Engineer: The target is a lipoprotein from Alphaproteobacteria. The site spans helices, strands and loops rich in acidic residues, and the binder is a nanobody.

Target sequence: MARDFAALMRAKGAAAALVACLSLAACDGREESAIDNLANGANAAQVQNNLQAEARTLLEPLKPPEPGTPGGLPDDGTPLEEGAIDPDGPQGAAQLVQGYYGLLEERRFDEAQDLWNDQSAVGAEDAEAFARRFRSFSEIHANIGAPGQIEGAAGSLYVTVPVQVYGRLAANGKPWYRLRQVTLRRANDVPGSSDADRRWHIEAIGPYVPPENQDAASNVAE

Starting nanobody: EVQLQASGGGLVQAGGSLRLSCAASGSTFSILAMAWYRQSPGKERELVAKSLLRKTTYADSVKGRFTISNDAAKNTVDLQMNSLKPEDTAVYYCNALVPYGQEYGLRLFEVWGQGTQVTVSS

A model of the two together, with the target as the first chain:
């Protein structure tokens, strides 16, 4: 069994010698001329393709925490509604958040930045600086939770959407997960606001804060 | 689901104008962006103009001549094409970028309308 595996490794030695440095400290085989190496094995392009396929097989799978567990979205997190929705309501905000992370996943960073309130620090920053925020990640994905209730303040409407962001670090391919909370803002329907101002934009993204601690505070009052 | 209907194409002389219209229909209005693309024979489909929230983007070849605009009341996006050149001859396609959510499904996809022919004669 181990000898059969070692024989298989030796049978691929000429082809693997060009890339065996990735898997073993002693990358042997390679004293032959370039012609002899080509004659003994697959060309470099074919060997490269095989090693890339095996590397992808060895990557740790992306399994973010399940809903209702630590690091997961709340258990009653309803999937995004399909079909007719009010784009100015809570579900419209959740769909914009889905669009944002979809754009990040496709590495369409300029379009993703355009979903931010342009007066926010993130929306106003240089496009290259925005894109650099994501250089550390080779994959970006998200699960979108149920939106909260719309709240009004100072001529604006606000809603929050919980998000489980997950993906891989570019440096080592390791998975990571993080619960986040996206705050969206739009202008109220007041005179002088534009149609664009009355659409949801991302105002802030921060740590997830569960809503339920108000009941615990009232119990302490006794 | 979103469906797109493109109209307004035709034959026009160089220097003339046309207005294309793309109407979005279906039960959802959560369209993230709408755009116009064009394809000439033997060439790849290319972006002409895009509208995303308050941002508009134009191909360099049409900047200053074409204007994209939205009409939220009609759920349409229009492309006003002025100072048309023979090089603008193409089939024009409208496109919508739609966030589409299932629990573990596709998150963002493009919907395409049928093309409308624009022909600019010398």
């Amino acid at each position: 069994m181990a000898r059969d595996f070692a024989a298989l490794m030796r049978a691929k030695g000429a082809a693997a010698a060009l890339v065996a440095c990735l898997s073993l400290a002693a990358c042997d085989g390679r004293e032959e001329s370039a012609i002899d190496n080509l004659a003994n094995g697959a060309n470099a392009a074919q060997v490269q393709n095989n090693l890339q396929a095996e590397a992808r097989t060895l990557l740790e799978p992306l399994k973010p925490p399940e809903p209702g567990t630590p690091g997961g979205l709340p258990d009653d997190g309803t999937p995004l509604e399909e079909g007719a929705i009010d784009p100015d309501g809570p579900q419209g905000a959740a769909q914009l958040v889905q669009g944002y992370y979809g754009l990040l996943e496709e590495r369409r960073f300029d379009e993703a930045q355009d979903l931010w309130n342009d007066q926010s620090a993130v929306g106003a920053e240089d496009a290259e600086a925005f894109a650099r925020r994501f250089r550390s990640f080779s994959e970006i994905h998200a699960n979108i939770g149920a939106p909260g209730q719309i709240e009004g303040a100072a001529g604006s409407l606000y809603v929050t959407v919980p998000v489980q962001v997950y993906g891989r670090l570019a440096a080592n391919g390791k998975p990571w997960y993080r619960l986040r909370q996206v705050t969206l803002r739009r202008a109220n329907d007041v005179p002088g606001s534009s149609d664009a101002d009355r659409r949801w934009h991302i105002e802030a993204i921060g740590p997830y804060v569960p809503p339920e601690n108000q009941d615990a505070a009232s119990n302490v009052a006794e | 689901e979103v469906q797109l209907q493109a109209s307004g194409g035709g034959l026009v002389q160089a220097g003339g104008s046309l207005r294309l219209s793309c109407a979005a229909s279906g039960s959802t209005f959560s369209i993230l962006a709408m755009a116009w693309y064009r394809q000439s024979p033997g060439k790849e489909r290319e972006l002409v103009a895009k509208s995303l929230l308050r941002k508009t983007t134009y191909a360099d070849s049409v900047k200053g001549r074409f204007t994209i605009s939205n009409d939220a009341a009609k759920n349409t996006v229009d492309l006003q094409m002025n100072s048309l050149k023979p090089e603008d001859t193409a089939v024009y396609y409208c496109n919508a970028l739609v966030p589409y959510g299932q629990e573990y499904g596709l998150r963002l996809f493009e919907v395409w309308g049928q093309g409308t022919q624009v022909t600019v004669s010398s």

Analyst: Every structure and binding outcome here is computed, not measured. Numbering runs sequentially along each chain, without an antibody scheme. Each trial mutates the best nanobody so far, called the parent sequence.

Engineer: What does changing tyrosine 100 to threonine and arginine 107 to tyrosine do to binding?

Analyst: It greatly weakens predicted binding. Both sit in CDR3, the third binding loop. Tyr100 grazes target Gln98, while Arg107 rests against target Ala142 and hydrogen-bonds to its backbone. The variant cannot be placed reliably. Tyrosine may be unable to reproduce arginine's bond, but neither mutation can be blamed alone.

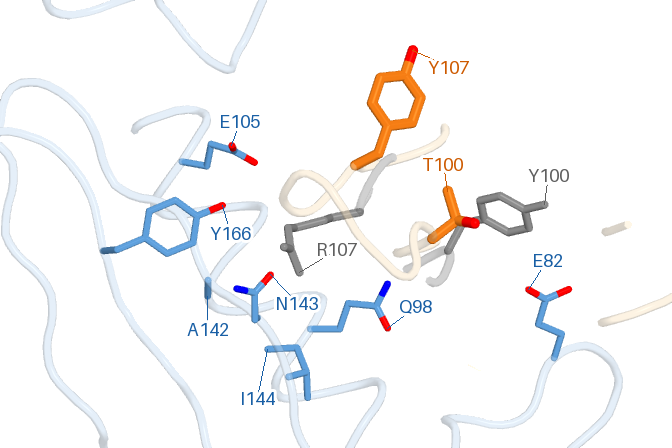
Tyrosine 100 to threonine and arginine 107 to tyrosine near target Gln98 and Ala142, with old side chains gray, new ones orange and target residues blue. Each close-up shows one of several predicted models, with close polar atoms joined by dashes; a bond that most other predictions lack is treated as absent in the text.

Engineer: Is leucine 97 to tyrosine, with proline 99 to histidine, bad news for binding?

Analyst: Yes, the prediction is very bad news. In CDR3, Leu97 brushes target Leu103, Arg108 and Glu111, and Pro99 lies against target Gln95 and Gly99. No dependable complex emerges for the variant. The aromatic rings may be too bulky so close to the target's helices.

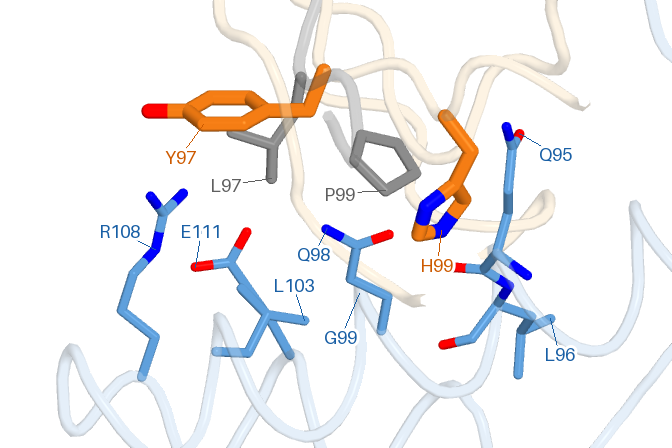
Leucine 97 to tyrosine and proline 99 to histidine, near target Gln95, Gly99 and Arg108.

Engineer: Tell me whether lysine 55 to arginine, with leucine 97 to glutamine, binds better or worse than the parent sequence.

Analyst: Far worse, as modelled. Lys55 in CDR2 forms a salt bridge with target Asp114, and the variant's placement is uncertain. Arginine keeps the charge but changes its geometry, while glutamine puts a polar group near target Leu103. Either could be costly.

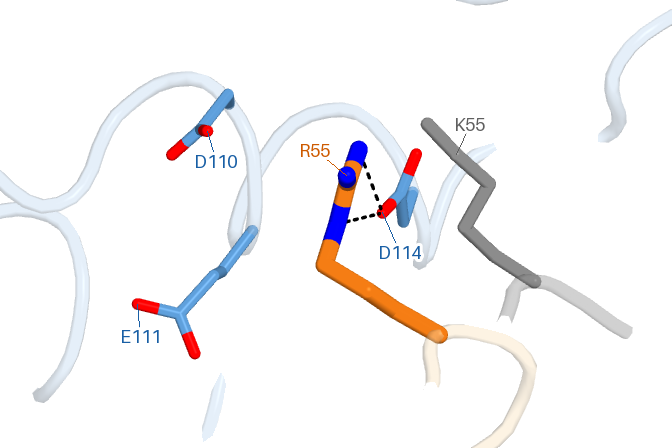
Lysine 55 to arginine, near target Asp110, Glu111 and Asp114.

Engineer: Which direction does affinity move with proline 99 to valine and leucine 106 to glycine?

Analyst: Upward, in the prediction, and both mutations enter the parent sequence. Val99 keeps proline's contact with target Gln95 and trades target Gly99 for Gln98. Leu106 only skims target Gln98, whereas Gly106 makes a backbone-to-backbone hydrogen bond with target Gly102. Binder Leu108 gains contact with target Gly99, although binder Arg107 loses its hydrogen bond and binder Glu110 its salt bridge to target Arg108. Together, the mutations may free CDR3 to settle against the helix.

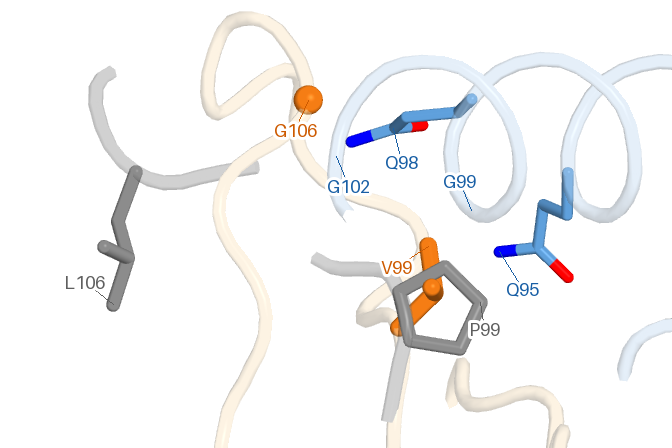
Proline 99 to valine and leucine 106 to glycine, near target Gln95, Gln98 and Gly102.

Engineer: Is binding lost with leucine 97 to valine and glutamine 102 to valine?

Analyst: Yes, predicted binding declines. Val97 no longer reaches target Leu103. Further along CDR3, Val102 nestles against target Leu80 and Ile144, where glutamine has only glancing contacts. Binder Gly106 gains a backbone bond to target Ala142, while binder Leu52 loses contact with target Asp114. These mixed changes do not readily explain the decline.

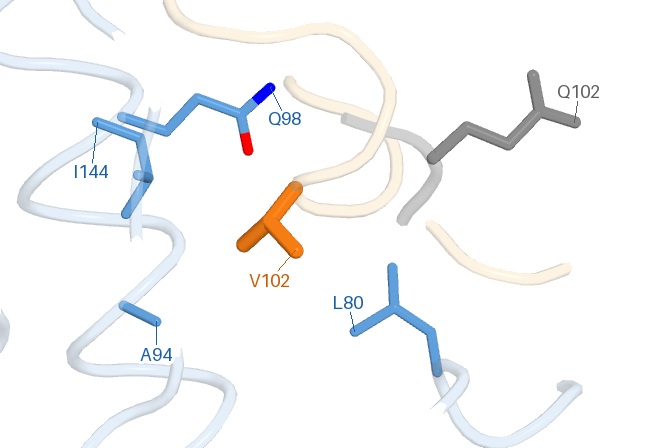
Glutamine 102 to valine, near target Leu80, Gln98 and Ile144.

Engineer: What do leucine 32 to arginine and leucine 52 to phenylalanine do to binding?

Analyst: They weaken it sharply in the prediction, leaving no reliable binding arrangement. Leu32 in CDR1 covers target Gly99 and Leu103, and Leu52 in CDR2 meets target Glu111, Asp114 and Leu115. Arginine probably suits that nonpolar patch poorly, and phenylalanine may crowd its neighbours.

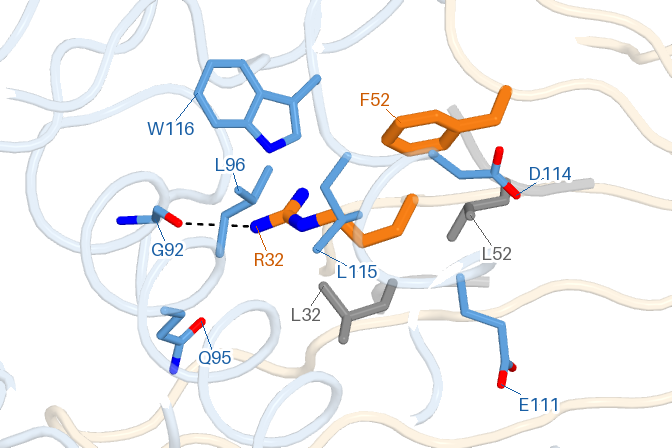
Leucine 32 to arginine and leucine 52 to phenylalanine, near target Leu96, Glu111 and Leu115.

Engineer: Is leucine 32 to phenylalanine, with glycine 106 to aspartate, bad news?

Analyst: Yes, computed binding is far worse. Phe32 keeps leucine's contacts and adds target Leu96 and Leu115. Asp106 hydrogen-bonds to the backbone of target Ala142, but gives up glycine's bond to target Gly102 and sits near target Glu105. Repulsion between those acids may outweigh the added packing, though the larger ring could also contribute to the loss.

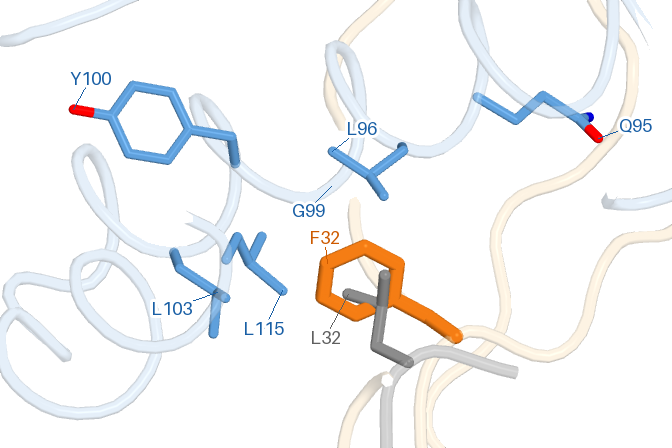
Leucine 32 to phenylalanine, near target Leu96, Gly99, Leu103 and Leu115.

Engineer: Tell me whether leucine 32 to aspartate and tyrosine 100 to isoleucine leave binding better or worse.

Analyst: Much worse, by prediction, with no trustworthy placement. Burying aspartate against target Gly99 and Leu103 would likely strip water from an unpartnered charge. In the parent sequence, Tyr100's backbone hydrogen-bonds to target Gln95, and branched isoleucine might disturb that geometry.

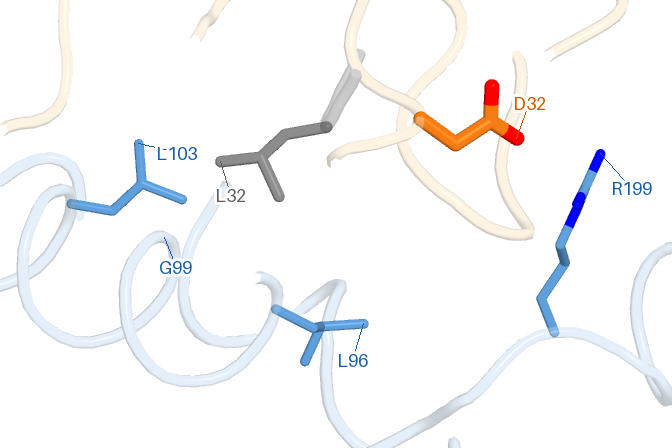
Leucine 32 to aspartate, near target Leu96, Gly99 and Leu103.

Engineer: Which way does affinity move with valine 99 to tyrosine and glycine 106 to leucine?

Analyst: Steeply downward, as modelled. Tyr99 hydrogen-bonds to target Gln98 but leaves target Gln95, and Leu106 replaces the backbone bond to target Gly102 with packing. The nanobody shifts: its Arg54 gains a salt bridge to target Asp88, while its Thr28 and Ser30 lose hydrogen bonds to target Gly83 and Gln95. The extra bulk may lever CDR1 away.

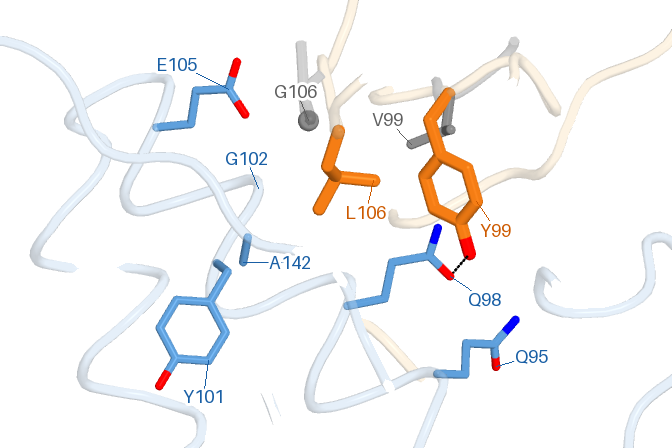
Valine 99 to tyrosine and glycine 106 to leucine, near target Gln95, Gln98 and Gly102.

Engineer: Is binding lost with lysine 50 to arginine and arginine 54 to glutamate?

Analyst: No, predicted binding is roughly preserved, and the parent sequence stays. In CDR2, Arg50 keeps lysine's salt bridge to target Glu111 and adds one to target Asp114. Glu54 gives up arginine's bridges to target Asp118 and Asp197 but pairs with target Arg199. The charge reversal may be tolerated because this region offers partners of both signs.

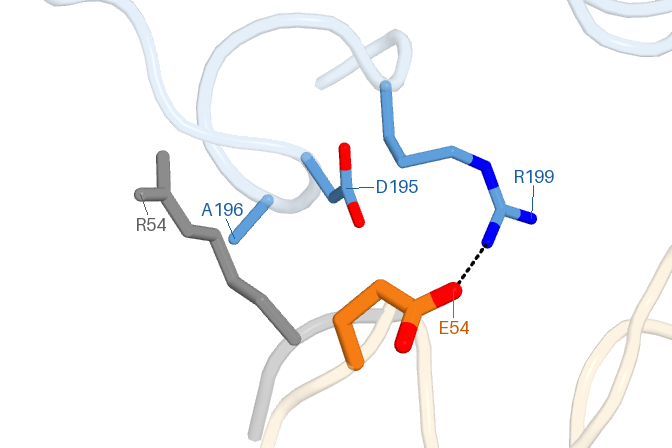
Arginine 54 to glutamate, near target Asp195, Ala196 and Arg199.

Engineer: What do leucine 32 to serine and glycine 106 to glutamine do to binding?

Analyst: They are expected to weaken it greatly, and the variant has no convincing fit. Small, polar serine probably cannot cover target Gly99 and Leu103 as leucine does. Glutamine may also obstruct the close backbone approach to target Gly102.

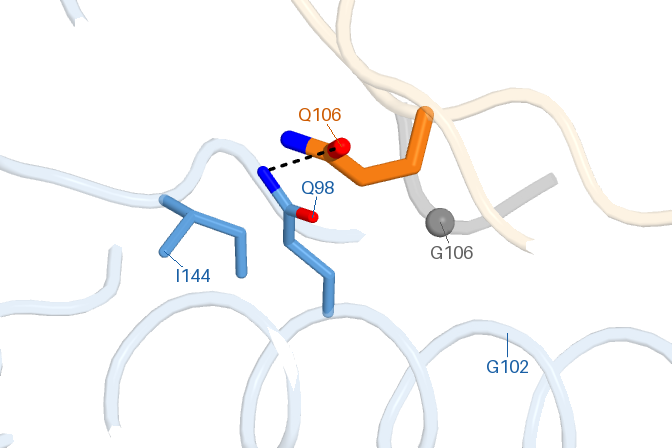
Glycine 106 to glutamine, near target Gln98, Gly102 and Ile144.

Engineer: Is lysine 55 to serine, with leucine 97 to valine, bad news?

Analyst: Yes, modelled binding falls a long way, and the new contacts are uncertain. Serine cannot replace lysine's salt bridge to target Asp114, and valine shortens a side chain that only just reaches target Leu103 and Arg108. Val97 appears in the earlier, milder decline too, but with a different partner mutation, so its share is unknown.

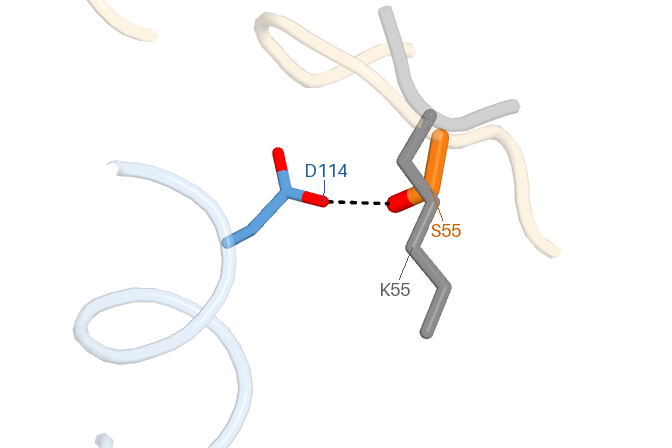
Lysine 55 to serine, beside target Asp114.

Engineer: Tell me whether leucine 97 to phenylalanine, with valine 99 to aspartate, binds better or worse than the parent sequence.

Analyst: Far worse in the prediction, without a credible complex. Phenylalanine may not fit leucine's space beside target Leu103 and Arg108. Aspartate puts a charge where valine rests against target Gln95 and Gln98, plausibly at the cost of shedding water.

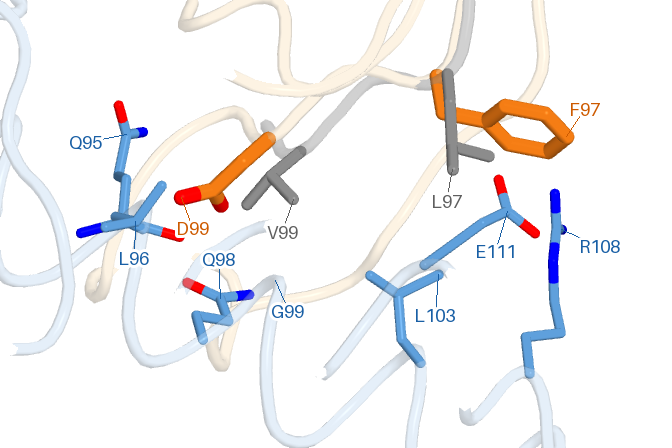
Leucine 97 to phenylalanine and valine 99 to aspartate, near target Gln95, Gln98 and Arg108.

Engineer: Which direction does affinity move with threonine 28 to asparagine and leucine 53 to tyrosine?

Analyst: Predicted affinity stays about level, so neither is kept. Asn28 in CDR1 retains the backbone bond to target Gly83, which needs no particular side chain. Tyr53 in CDR2 stays against target Leu115 and exchanges target His201 for Arg199. Binder Leu52 and Lys55 lose some packing, apparently at little net cost.

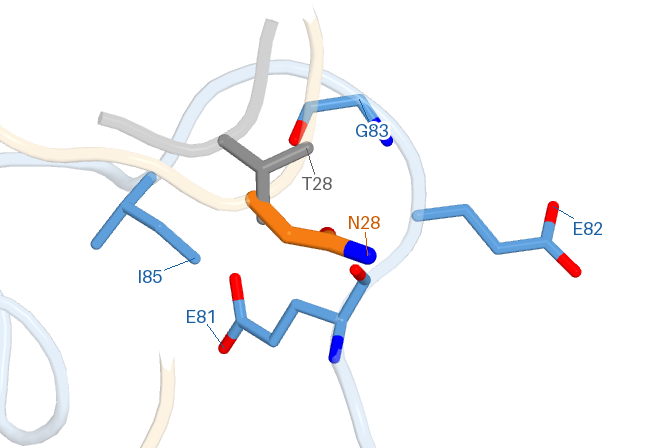
Threonine 28 to asparagine, near target Glu82, Gly83 and Ile85.

Engineer: Is binding lost with isoleucine 31 to threonine and glycine 105 to arginine?

Analyst: No, predicted binding improves, and both join the parent sequence. Ile31 in CDR1 grazes target Arg199, while Thr31 has no lasting contact. In CDR3, Gly105 skims target Gln98 and Ala142, whereas Arg105 hydrogen-bonds to that glutamine through its backbone. Binder Tyr104 and Gly106 gain backbone bonds to target Ile144 and Ala142, though CDR1 loses its bond to target Gly83 and some packing against target Gln95. The benefit may come from aligning CDR3 with the target's strand, as the new arginine shows no salt bridge.

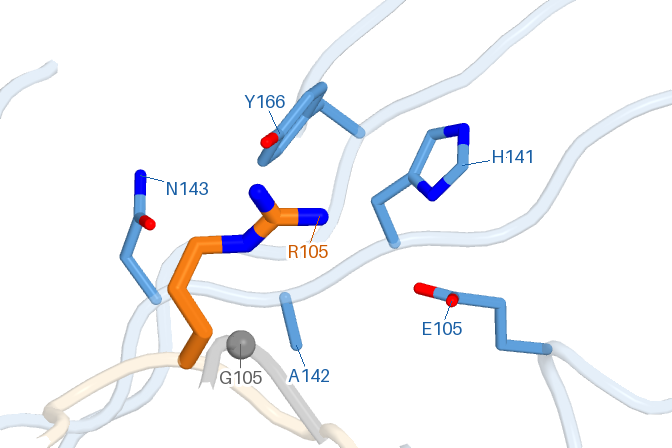
Glycine 105 to arginine, near target Glu105, Ala142 and Tyr166.

Engineer: What do phenylalanine 29 to serine and arginine 105 to serine do to binding?

Analyst: They weaken computed binding. Ser29 in CDR1 keeps phenylalanine's faint contact with target Gln95 but loses target Ile85. Ser105 retains the backbone bond to target Gln98. Binder Ser30 and Tyr100, however, lose hydrogen bonds to target Gln95 and Gln98 respectively, suggesting an indirect effect through loop shape.

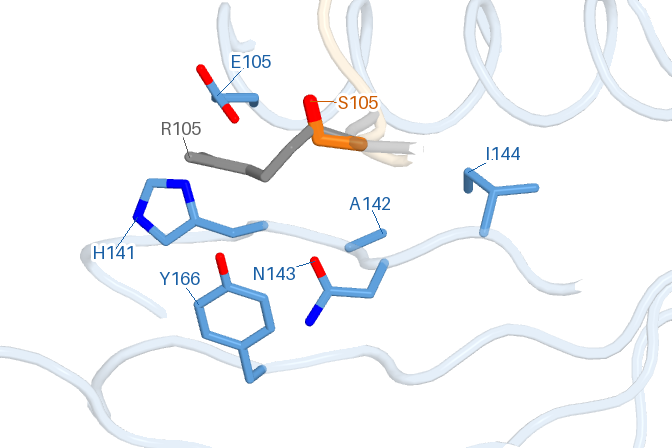
Arginine 105 to serine, near target Glu105, Ala142 and Ile144.

Engineer: Which design is best overall?

Analyst: The one carrying isoleucine 31 to threonine, proline 99 to valine, glycine 105 to arginine and leucine 106 to glycine. It is predicted to bind far better than the start, with a confidently modelled interface.

Final sequence: EVQLQASGGGLVQAGGSLRLSCAASGSTFSTLAMAWYRQSPGKERELVAKSLLRKTTYADSVKGRFTISNDAAKNTVDLQMNSLKPEDTAVYYCNALVVYGQEYRGRLFEVWGQGTQVTVSS

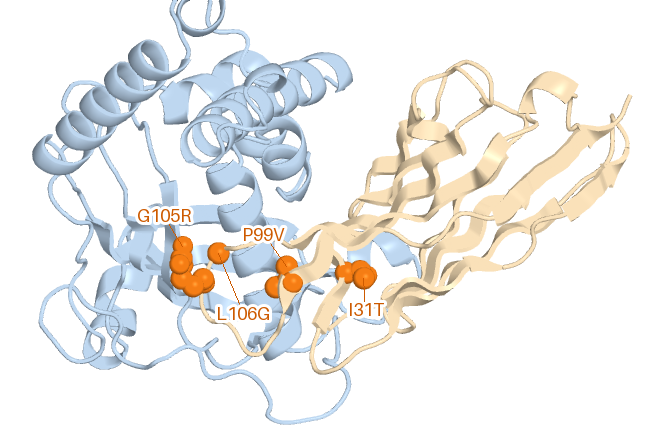
The final complex, with the target pale blue, the binder pale orange and side chains that differ from the start as orange spheres.

Engineer: What does this target want from a binder?

Analyst: The predictions favor a nonpolar centre, with binder Leu32, Leu52, Leu53 and Leu108 covering target Gly99, Gly102, Leu103 and Leu115. Beside it, they favor charge pairing in CDR2: binder Lys50 with target Glu111, binder Arg54 with target Asp118 and Asp197, and binder Lys55 next to target Asp114. Other charges at binder positions 50 and 54 appear acceptable when they find partners.

In CDR3, they favor compact Val99 against target Gln95 and Gln98, glycine at binder position 106 with arginine before it, and a backbone that hydrogen-bonds to target Gln98, Ala142 and Ile144. In CDR1, small, polar Ser30 adds a bond to target Gln95.

Because the mutations come in pairs, individual preferences remain inferences. Still, the predictions argue against replacing binder Leu32, Leu97 or Lys55, and against bulky or acidic side chains at binder positions 99 and 106, even where they add contacts.